# Side-chain swaps in a minibinder for a STAS/SEC14 domain protein

The target is a STAS/SEC14 domain-containing protein from Erythrobacteraceae.

Target sequence: MAITDRIVSARLNEEHGELHYRCGGLWDEHSIDELFDCLNRASEPLVRARKPIYALGDFTTAMPQVRATAEKIGAHLRNAKEFGLERMAIYGAPILMRMQYKRFAPDVNVEFFDTKGQALNWLREGR

Starting binder: MKYTEEEAEKVFQKFKDSPGLSNSPLGKHLIKVYKEMKKDPDFKKYRDALVEMFEKYIELHKLLN

A model of the two together, with the target as the first chain:
Amino acid sequence: MAITDRIVSARLNEEHGELHYRCGGLWDEHSIDELFDCLNRASEPLVRARKPIYALGDFTTAMPQVRATAEKIGAHLRNAKEFGLERMAIYGAPILMRMQYKRFAPDVNVEFFDTKGQALNWLREGR
Amino acid sequence: MKYTEEEAEKVFQKFKDSPGLSNSPLGKHLIKVYKEMKKDPDFKKYRDALVEMFEKYIELHKLLN
């Protein structure tokens, strides 16, 4: 499997109100809609129930985005915040992606970690 | 700041000169990211991260051949 292959998977842990997802590979401003659709479908039970969403993202194979794609991601995150996204913990992402997320979604509660354990600890803090 | 503008350009040129890497879909994508960010008024903020990105993929390419 090539490192440019698009990977997206998401599952919902309804007990903890957590969306666990992984994304990686090469995306553009058209194909990134597949990522959004996957996340939206997985989170729909929480959105319908008006419950807060706590998201965990595995970005170990994720890549920095061209601007048009990064802007679409930012818009998606702002929309997700309106529909209940309370925290998003991302682990394993390249430093440049962290800078892109802070630039394009500065008002969304997204934080970056080196390990899954660190991300989960933060995501579950005070809950 | 870890890298000067001249050092960053040298690493970018090394990436562009890497056979099989720069012409790949990945290489074309990362070159586009770099070129867009170089035009950004905030380029200096991204420069070290861009250099580290290119060095990472140059090294990964060597390991995978």
């Amino acid at each position: 499997m090539a490192i440019t292959d698009r990977i997206v998977s998401a599952r919902l842990n309804e007990e903890h109100g957590e969306l666990h997802y992984r994304c990686g590979g090469l995306w553009d401003e058209h194909s990134i809609d597949e990522l959004f659709d996957c996340l939206n479908r997985a989170s729909e039970p929480l959105v319908r129930a008006r419950k807060p969403i706590y998201a965990l993202g595995d970005f170990t194979t994720a890549m920095p985005q061209v601007r048009a794609t990064a802007e679409k991601i930012g818009a998606h995150l702002r929309n997700a915040k309106e529909f209940g996204l309370e925290r998003m913990a991302i682990y394993g992402a390249p430093i440049l992606m962290r800078m892109q997320y802070k630039r394009f979604a500065p008002d969304v509660n997204v934080e970056f970690f080196d390990t899954k354990g660190q991300a989960l600890n933060w995501l579950r803090e005070g809950r | 700041m870890k890298y000067t503008e001249e050092e960053a350009e040298k690493v970018f040129q090394k990436f562009k000169d890497s056979p099989g890497l720069s012409n790949s879909p990945l290489g074309k994508h990362l070159i586009k990211v770099y070129k867009e960010m170089k035009k950004d008024p905030d380029f200096k903020k991204y420069r070290d991260a861009l250099v580290e990105m290119f060095e990472k993929y140059i090294e990964l390419h060597k390991l995978l051949n």

All structures and binding outcomes here come from computed models of the complex, not from measurements.

## The middle helix

Candidate 1. What happens when binder helix 2 takes two swaps, H to S at position 29 and M to F at position 37?

Prediction: The candidate ranks far worse than its parent, here the starting design. In the parent, H29 lies against target L26 and hydrogen-bonds to the backbone of target P64, while M37 touches target L96 and Q100. The candidate cannot be placed reliably on the target, and neither swap can be singled out.

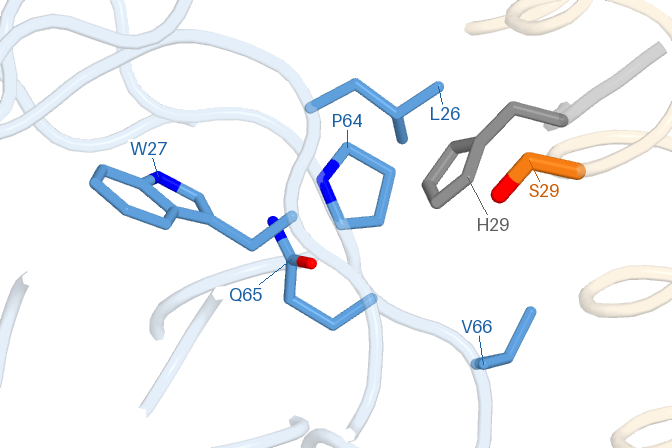
H to S at position 29 near target L26, P64 and V66, with the old side chain gray, the new one orange and target residues blue. Throughout, dashed lines are the polar contacts of just the one model drawn; the discussion ignores those that don't recur across predictions.

Candidate 2. How does V to I at position 33, in the same helix, fare?

Prediction: Computed binding goes up. I33 keeps valine's contacts with target P64 and V66 and also reaches Q65, so the extra carbon probably fits this loop more closely. That appears to outweigh the contacts lost between binder L26 and target T4, and between binder M37 and target L96 and Q100. This candidate becomes the parent.

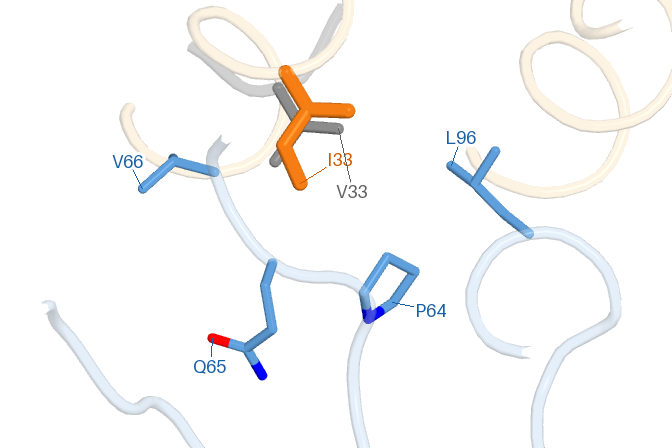
V to I at position 33, beside target P64, Q65 and V66.

## Where helices 2 and 3 meet the target

Candidate 3. What follows from Y to M at position 46 with M to R at position 53, both in helix 3?

Prediction: The pair is expected to reduce affinity sharply. M46 retains tyrosine's contacts with target L96 and M99 and adds Q100, but loses the hydrogen bond to R103. R53 gives up methionine's contact with target L96 and only grazes M63, P64 and P94. Either the lost bond or a charge among nonpolar residues could be responsible.

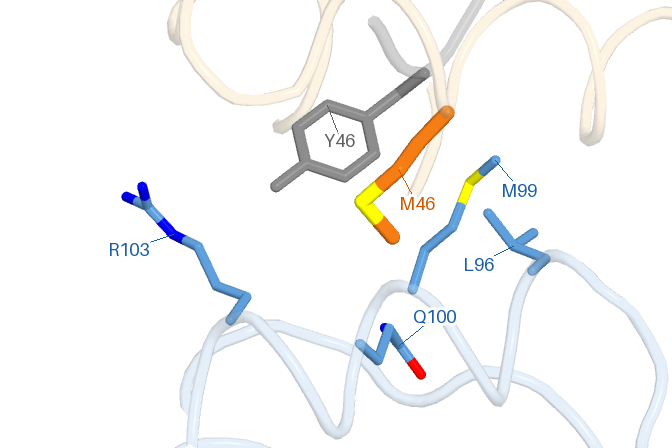
Y to M at position 46, with target L96, M99, Q100 and R103.

Candidate 4. What does K to W at position 56, further along helix 3, do?

Prediction: It ranks much worse. K56 has no lasting contact with the target, yet with tryptophan there the models find no dependable binding arrangement. The contacts do not explain why.

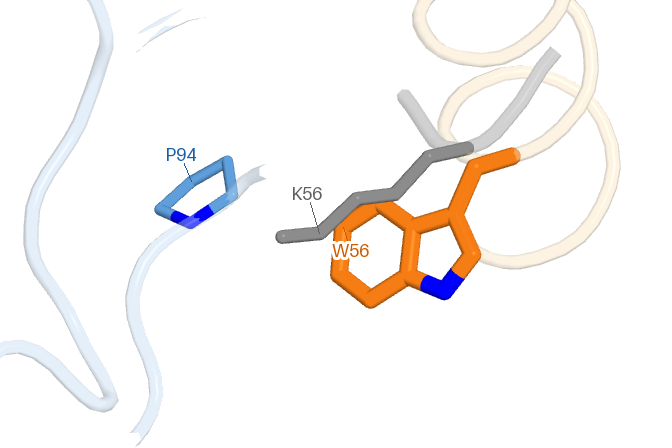
K to W at position 56, near target P94.

Candidate 5. Back in helix 2, what is the effect of H to W at position 29?

Prediction: Computed binding drops steeply. W29 preserves both the contact with target L26 and the hydrogen bond to the P64 backbone, and it adds V66. Binder M37 also regains target L96. These contacts offer no reason for the drop, though the larger ring may sit less comfortably against the loop.

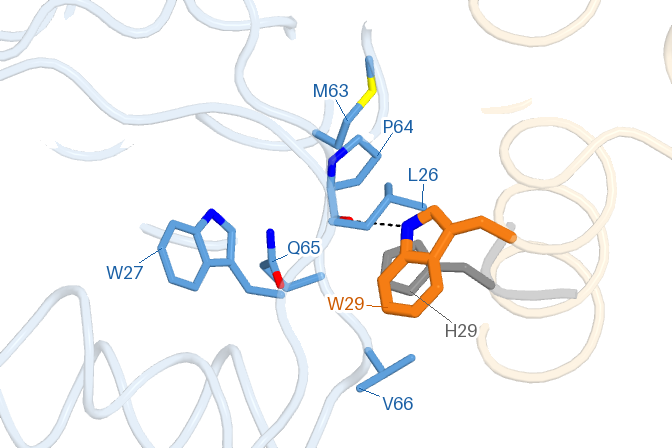
H to W at position 29, with target L26, W27, P64 and V66.

Candidate 6. And H to I at position 29?

Prediction: This ranks far below the parent, with no reliable placement on the target. An isoleucine side chain cannot donate histidine's hydrogen bond to the target P64 backbone. Taken with the tryptophan result, this suggests the site needs both a donor and a shape close to histidine's.

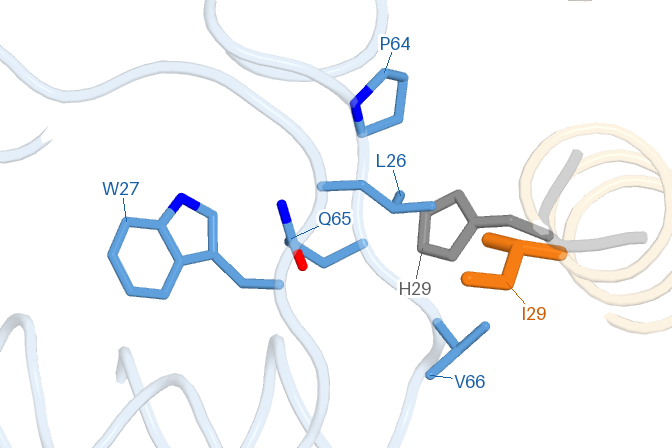
H to I at position 29, with target L26, P64 and V66.

Candidate 7. How does Y to L at position 46 in helix 3 compare with the parent?

Prediction: The swap is expected to reduce affinity. L46 still touches target M99 but loses L96 and the hydrogen bond to R103. Binder D40 also loses a salt bridge to target R67, although binder M37 recovers L96 and Q100. Like methionine, leucine lacks tyrosine's ring and hydroxyl, which seem suited to a site that is part nonpolar and part charged.

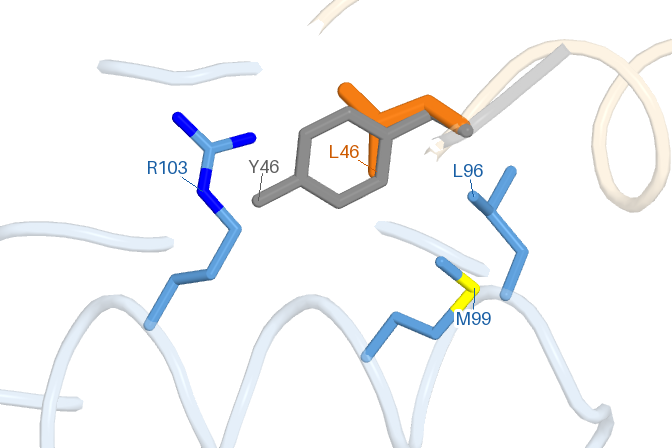
Y to L at position 46, facing target L96, M99 and R103.

Candidate 8. What about M to F at position 53, also in helix 3?

Prediction: It ranks worse. The parent's methionine rests on target L96, whereas the ring lies against P64 and P94 instead. Both side chains are nonpolar, so methionine's slim, flexible shape may be what suits this spot.

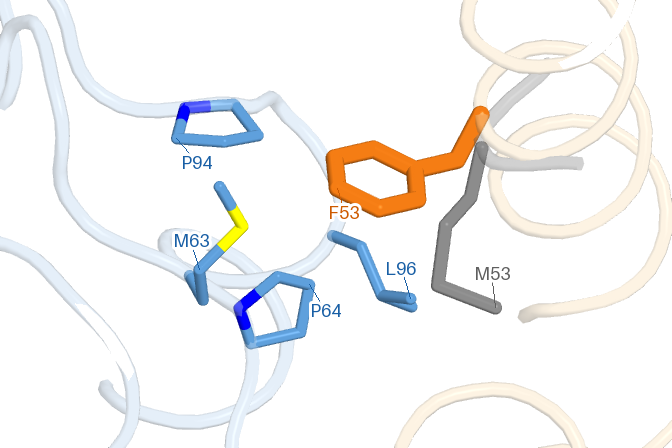
M to F at position 53, among target P64, P94 and L96.

Candidate 9. What comes of M to Y at position 37 in helix 2?

Prediction: This swap is expected to enhance affinity. M37 only brushes target L96 in the parent, while Y37 hydrogen-bonds to target Q100, and binder K45 now meets target M99. A polar partner for the glutamine plausibly accounts for the gain. Phenylalanine, tried only alongside a swap at position 29, gives no clean test of the hydroxyl. Y37 joins I33 in the new parent.

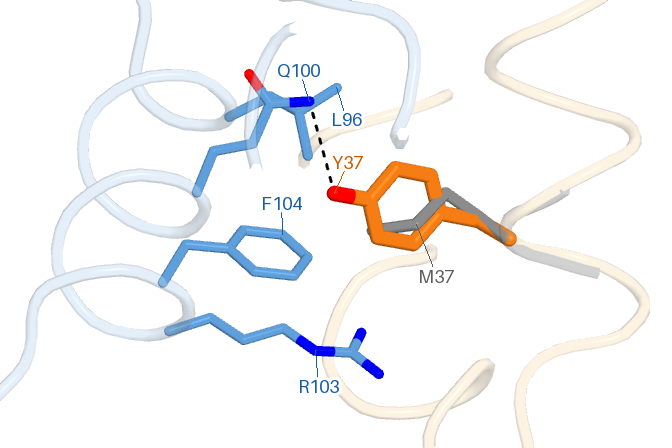
M to Y at position 37, with target L96, Q100 and R103.

## Around the rim and across the binding face

Candidate 10. What happens with E to D at position 7 in helix 1, plus L to N at position 64 near the end of helix 3?

Prediction: Computed binding stays about level, and the parent is kept. Neither acid at position 7 holds a contact with the target. N64 loses leucine's contact with target I3, which therefore seems to contribute little.

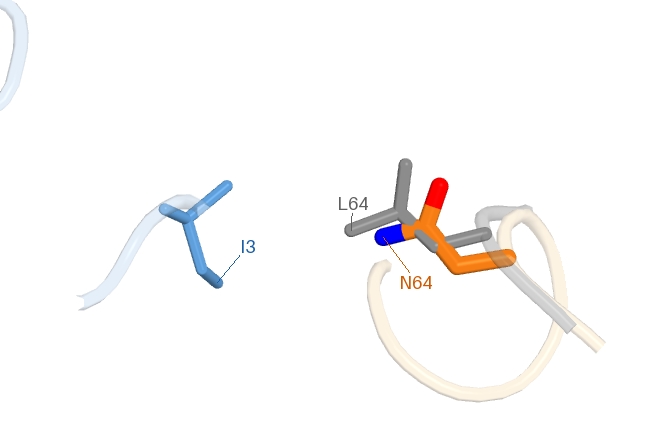
L to N at position 64, near target I3.

Candidate 11. How do E to D at position 36 in helix 2 and M to E at position 53 in helix 3 fare together?

Prediction: They rank far worse. The shorter D36 keeps glutamate's contact and backbone hydrogen bond with target R67 but no longer reaches V66. M53 touches target P64 in this parent, and E53 adds P94 and L96, putting a charge in nonpolar surroundings where it is probably costly. Binder L50 gains target L96, and binder K45 loses target M99. The two swaps' effects cannot be separated.

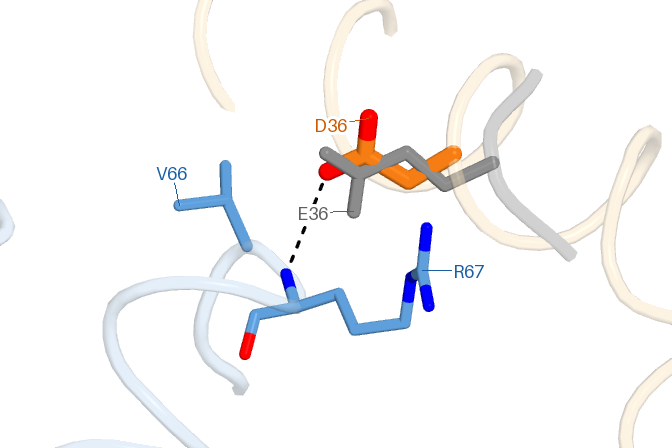
E to D at position 36, beside target V66 and R67.

Candidate 12. What does reversing a charge in helix 2, K to E at position 35, do?

Prediction: The ranking hardly moves. Neither side chain engages the target consistently, which probably explains the indifference to charge. The swap is not kept.

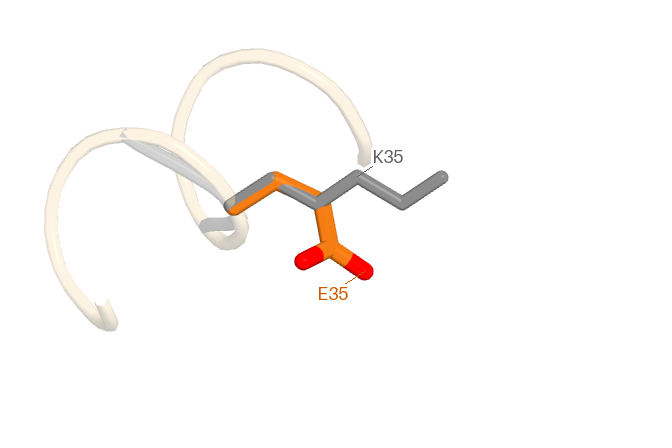
K to E at position 35, with no target residue close enough to draw.

Candidate 13. What is the effect of F to Y at position 12 in helix 1?

Prediction: Expected affinity is essentially unchanged, so the parent stays. Neither ring has a steady target contact, and the binder appears to accommodate the added hydroxyl.

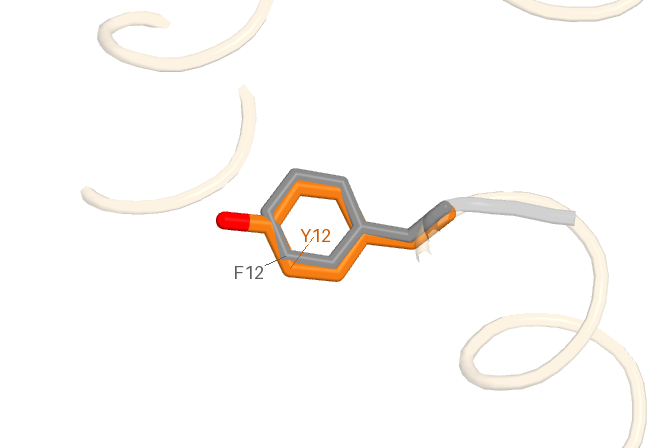
F to Y at position 12, with no target residue near enough to show.

Candidate 14. How about E to R at position 52 in helix 3?

Prediction: It ranks about even with the parent and is set aside. Both side chains just skim target I95, a nonpolar neighbor with little reason to prefer either charge.

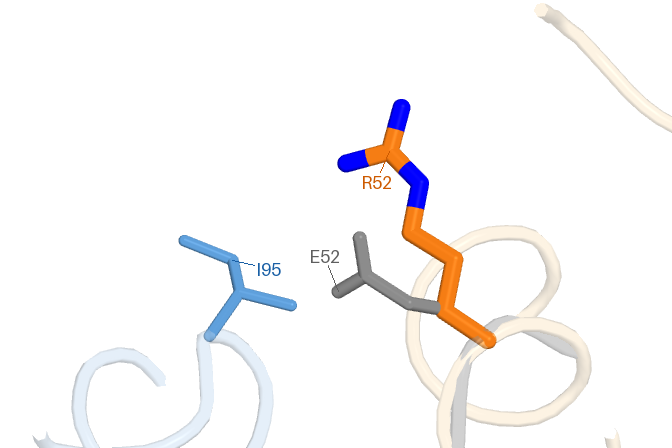
E to R at position 52, near target I95.

## Positions along helices 2 and 3

Candidate 15. What results from L to H at position 30 in helix 2 with F to L at position 54 in helix 3?

Prediction: Computed binding rises. L30 has no steady target contact, and H30 makes only glancing ones with target M63 and P64. Position 54 has none before or after. So small a change at the interface does not explain the gain, and neither swap can take the credit alone. Both are carried into the new parent.

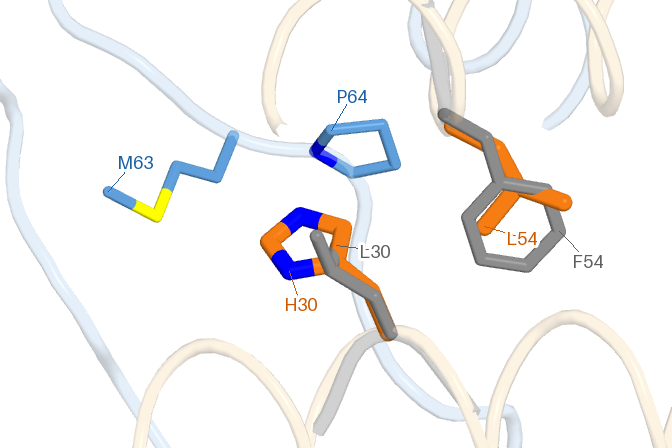
L to H at position 30 and F to L at position 54, with target M63 and P64.

Candidate 16. What does E to G at position 52 in helix 3 do?

Prediction: There is no appreciable change in rank, and the parent stands. E52 rests against target I95 in this parent, and glycine loses that contact. As with arginine, the result suggests that this side chain matters little.

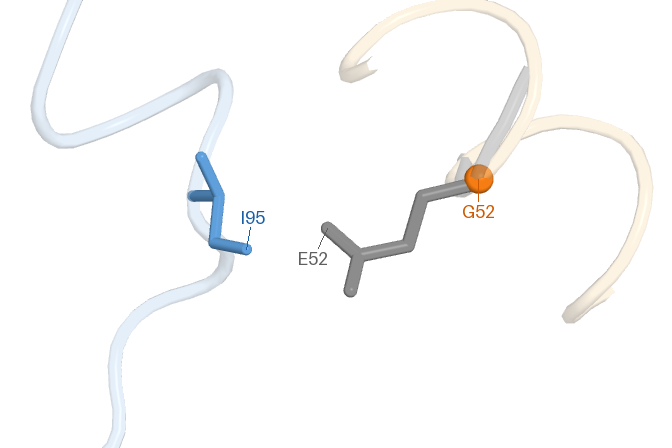
E to G at position 52, next to target I95.

Candidate 17. How does L to F at position 50 in helix 3 turn out?

Prediction: A large fall in affinity is expected. Leucine only grazes target L96, while phenylalanine presses on both L96 and P64. Binder Y46 gains target L96 but loses its hydrogen bond to R103. Binder K45 also parts from target M99, and binder A49 from target L96. The bulkier ring seems to gain its contacts by unsettling its neighbors.

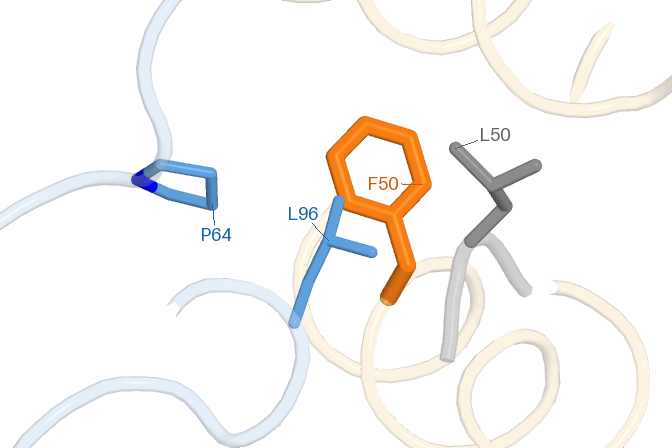
L to F at position 50, with target P64 and L96.

Candidate 18. What follows from E to M at position 36 in helix 2 with Y to F at position 57 in helix 3?

Prediction: The candidate ranks much worse. M36 still touches target V66 and R67 but loses the hydrogen bond to the R67 backbone. F57 loses tyrosine's contacts with target I3 and M63, and binder K32 loses target V66. New contacts from binder H30 to target M63, and from binder Y37 and L50 to target L96, do not compensate. Both swaps remove polar groups, and either could be to blame.

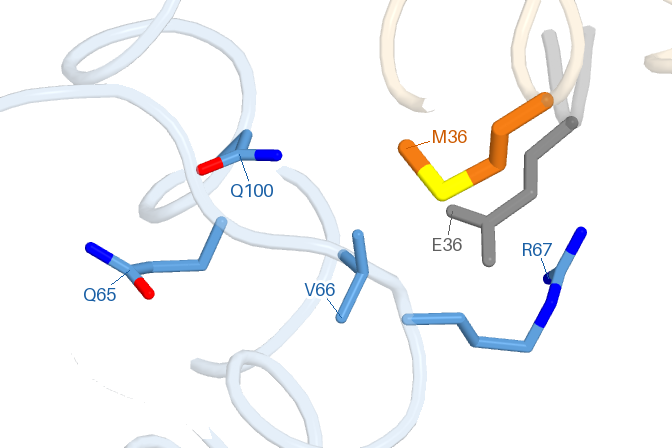
E to M at position 36, with target V66, R67 and Q100.

## The resulting interface

The best design is candidate 15. It combines L to H at position 30, V to I at position 33, M to Y at position 37 and F to L at position 54. It ranks far better than the start, and its interface is predicted with confidence.

Final binder: MKYTEEEAEKVFQKFKDSPGLSNSPLGKHHIKIYKEYKKDPDFKKYRDALVEMLEKYIELHKLLN

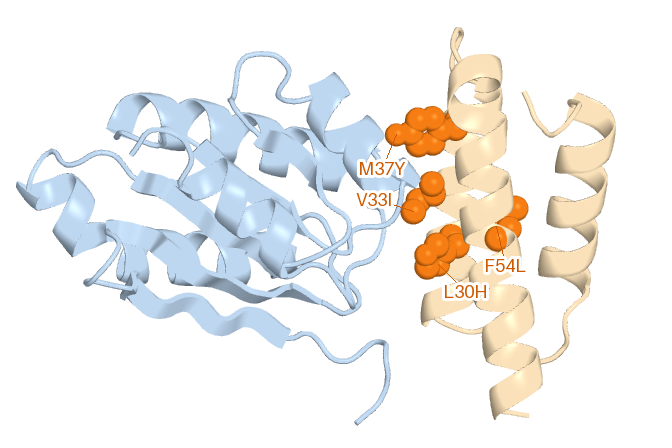
The final complex, with the target pale blue, the binder pale orange and side chains that differ from the start as orange spheres.

Against the target loop from M63 to V66, the predictions favor histidine at binder position 29, hydrogen-bonded to the P64 backbone, and the nonpolar isoleucine at 33. Against the target helix from I95 to R103, they favor tyrosines at binder positions 37 and 46, bonded to Q100 and R103 respectively. Between these patches, they prefer leucine at 50 and methionine at 53 to phenylalanine.

Binder E36 and Y57 look worth keeping and H30 with L54 worth including, though each is tested only in paired swaps. Binder D40 forms salt bridges with target R67 and R103 but is never varied. Positions 7, 12, 35, 52 and 64 tolerate the swaps tried.

The models argue against tryptophan at binder positions 29 and 56, phenylalanine at 50 and 53, and giving up the hydrogen bonds at 29 and 46. With less certainty, they also disfavor a charge at 53. On this target, extra contacts alone do not ensure better predicted binding.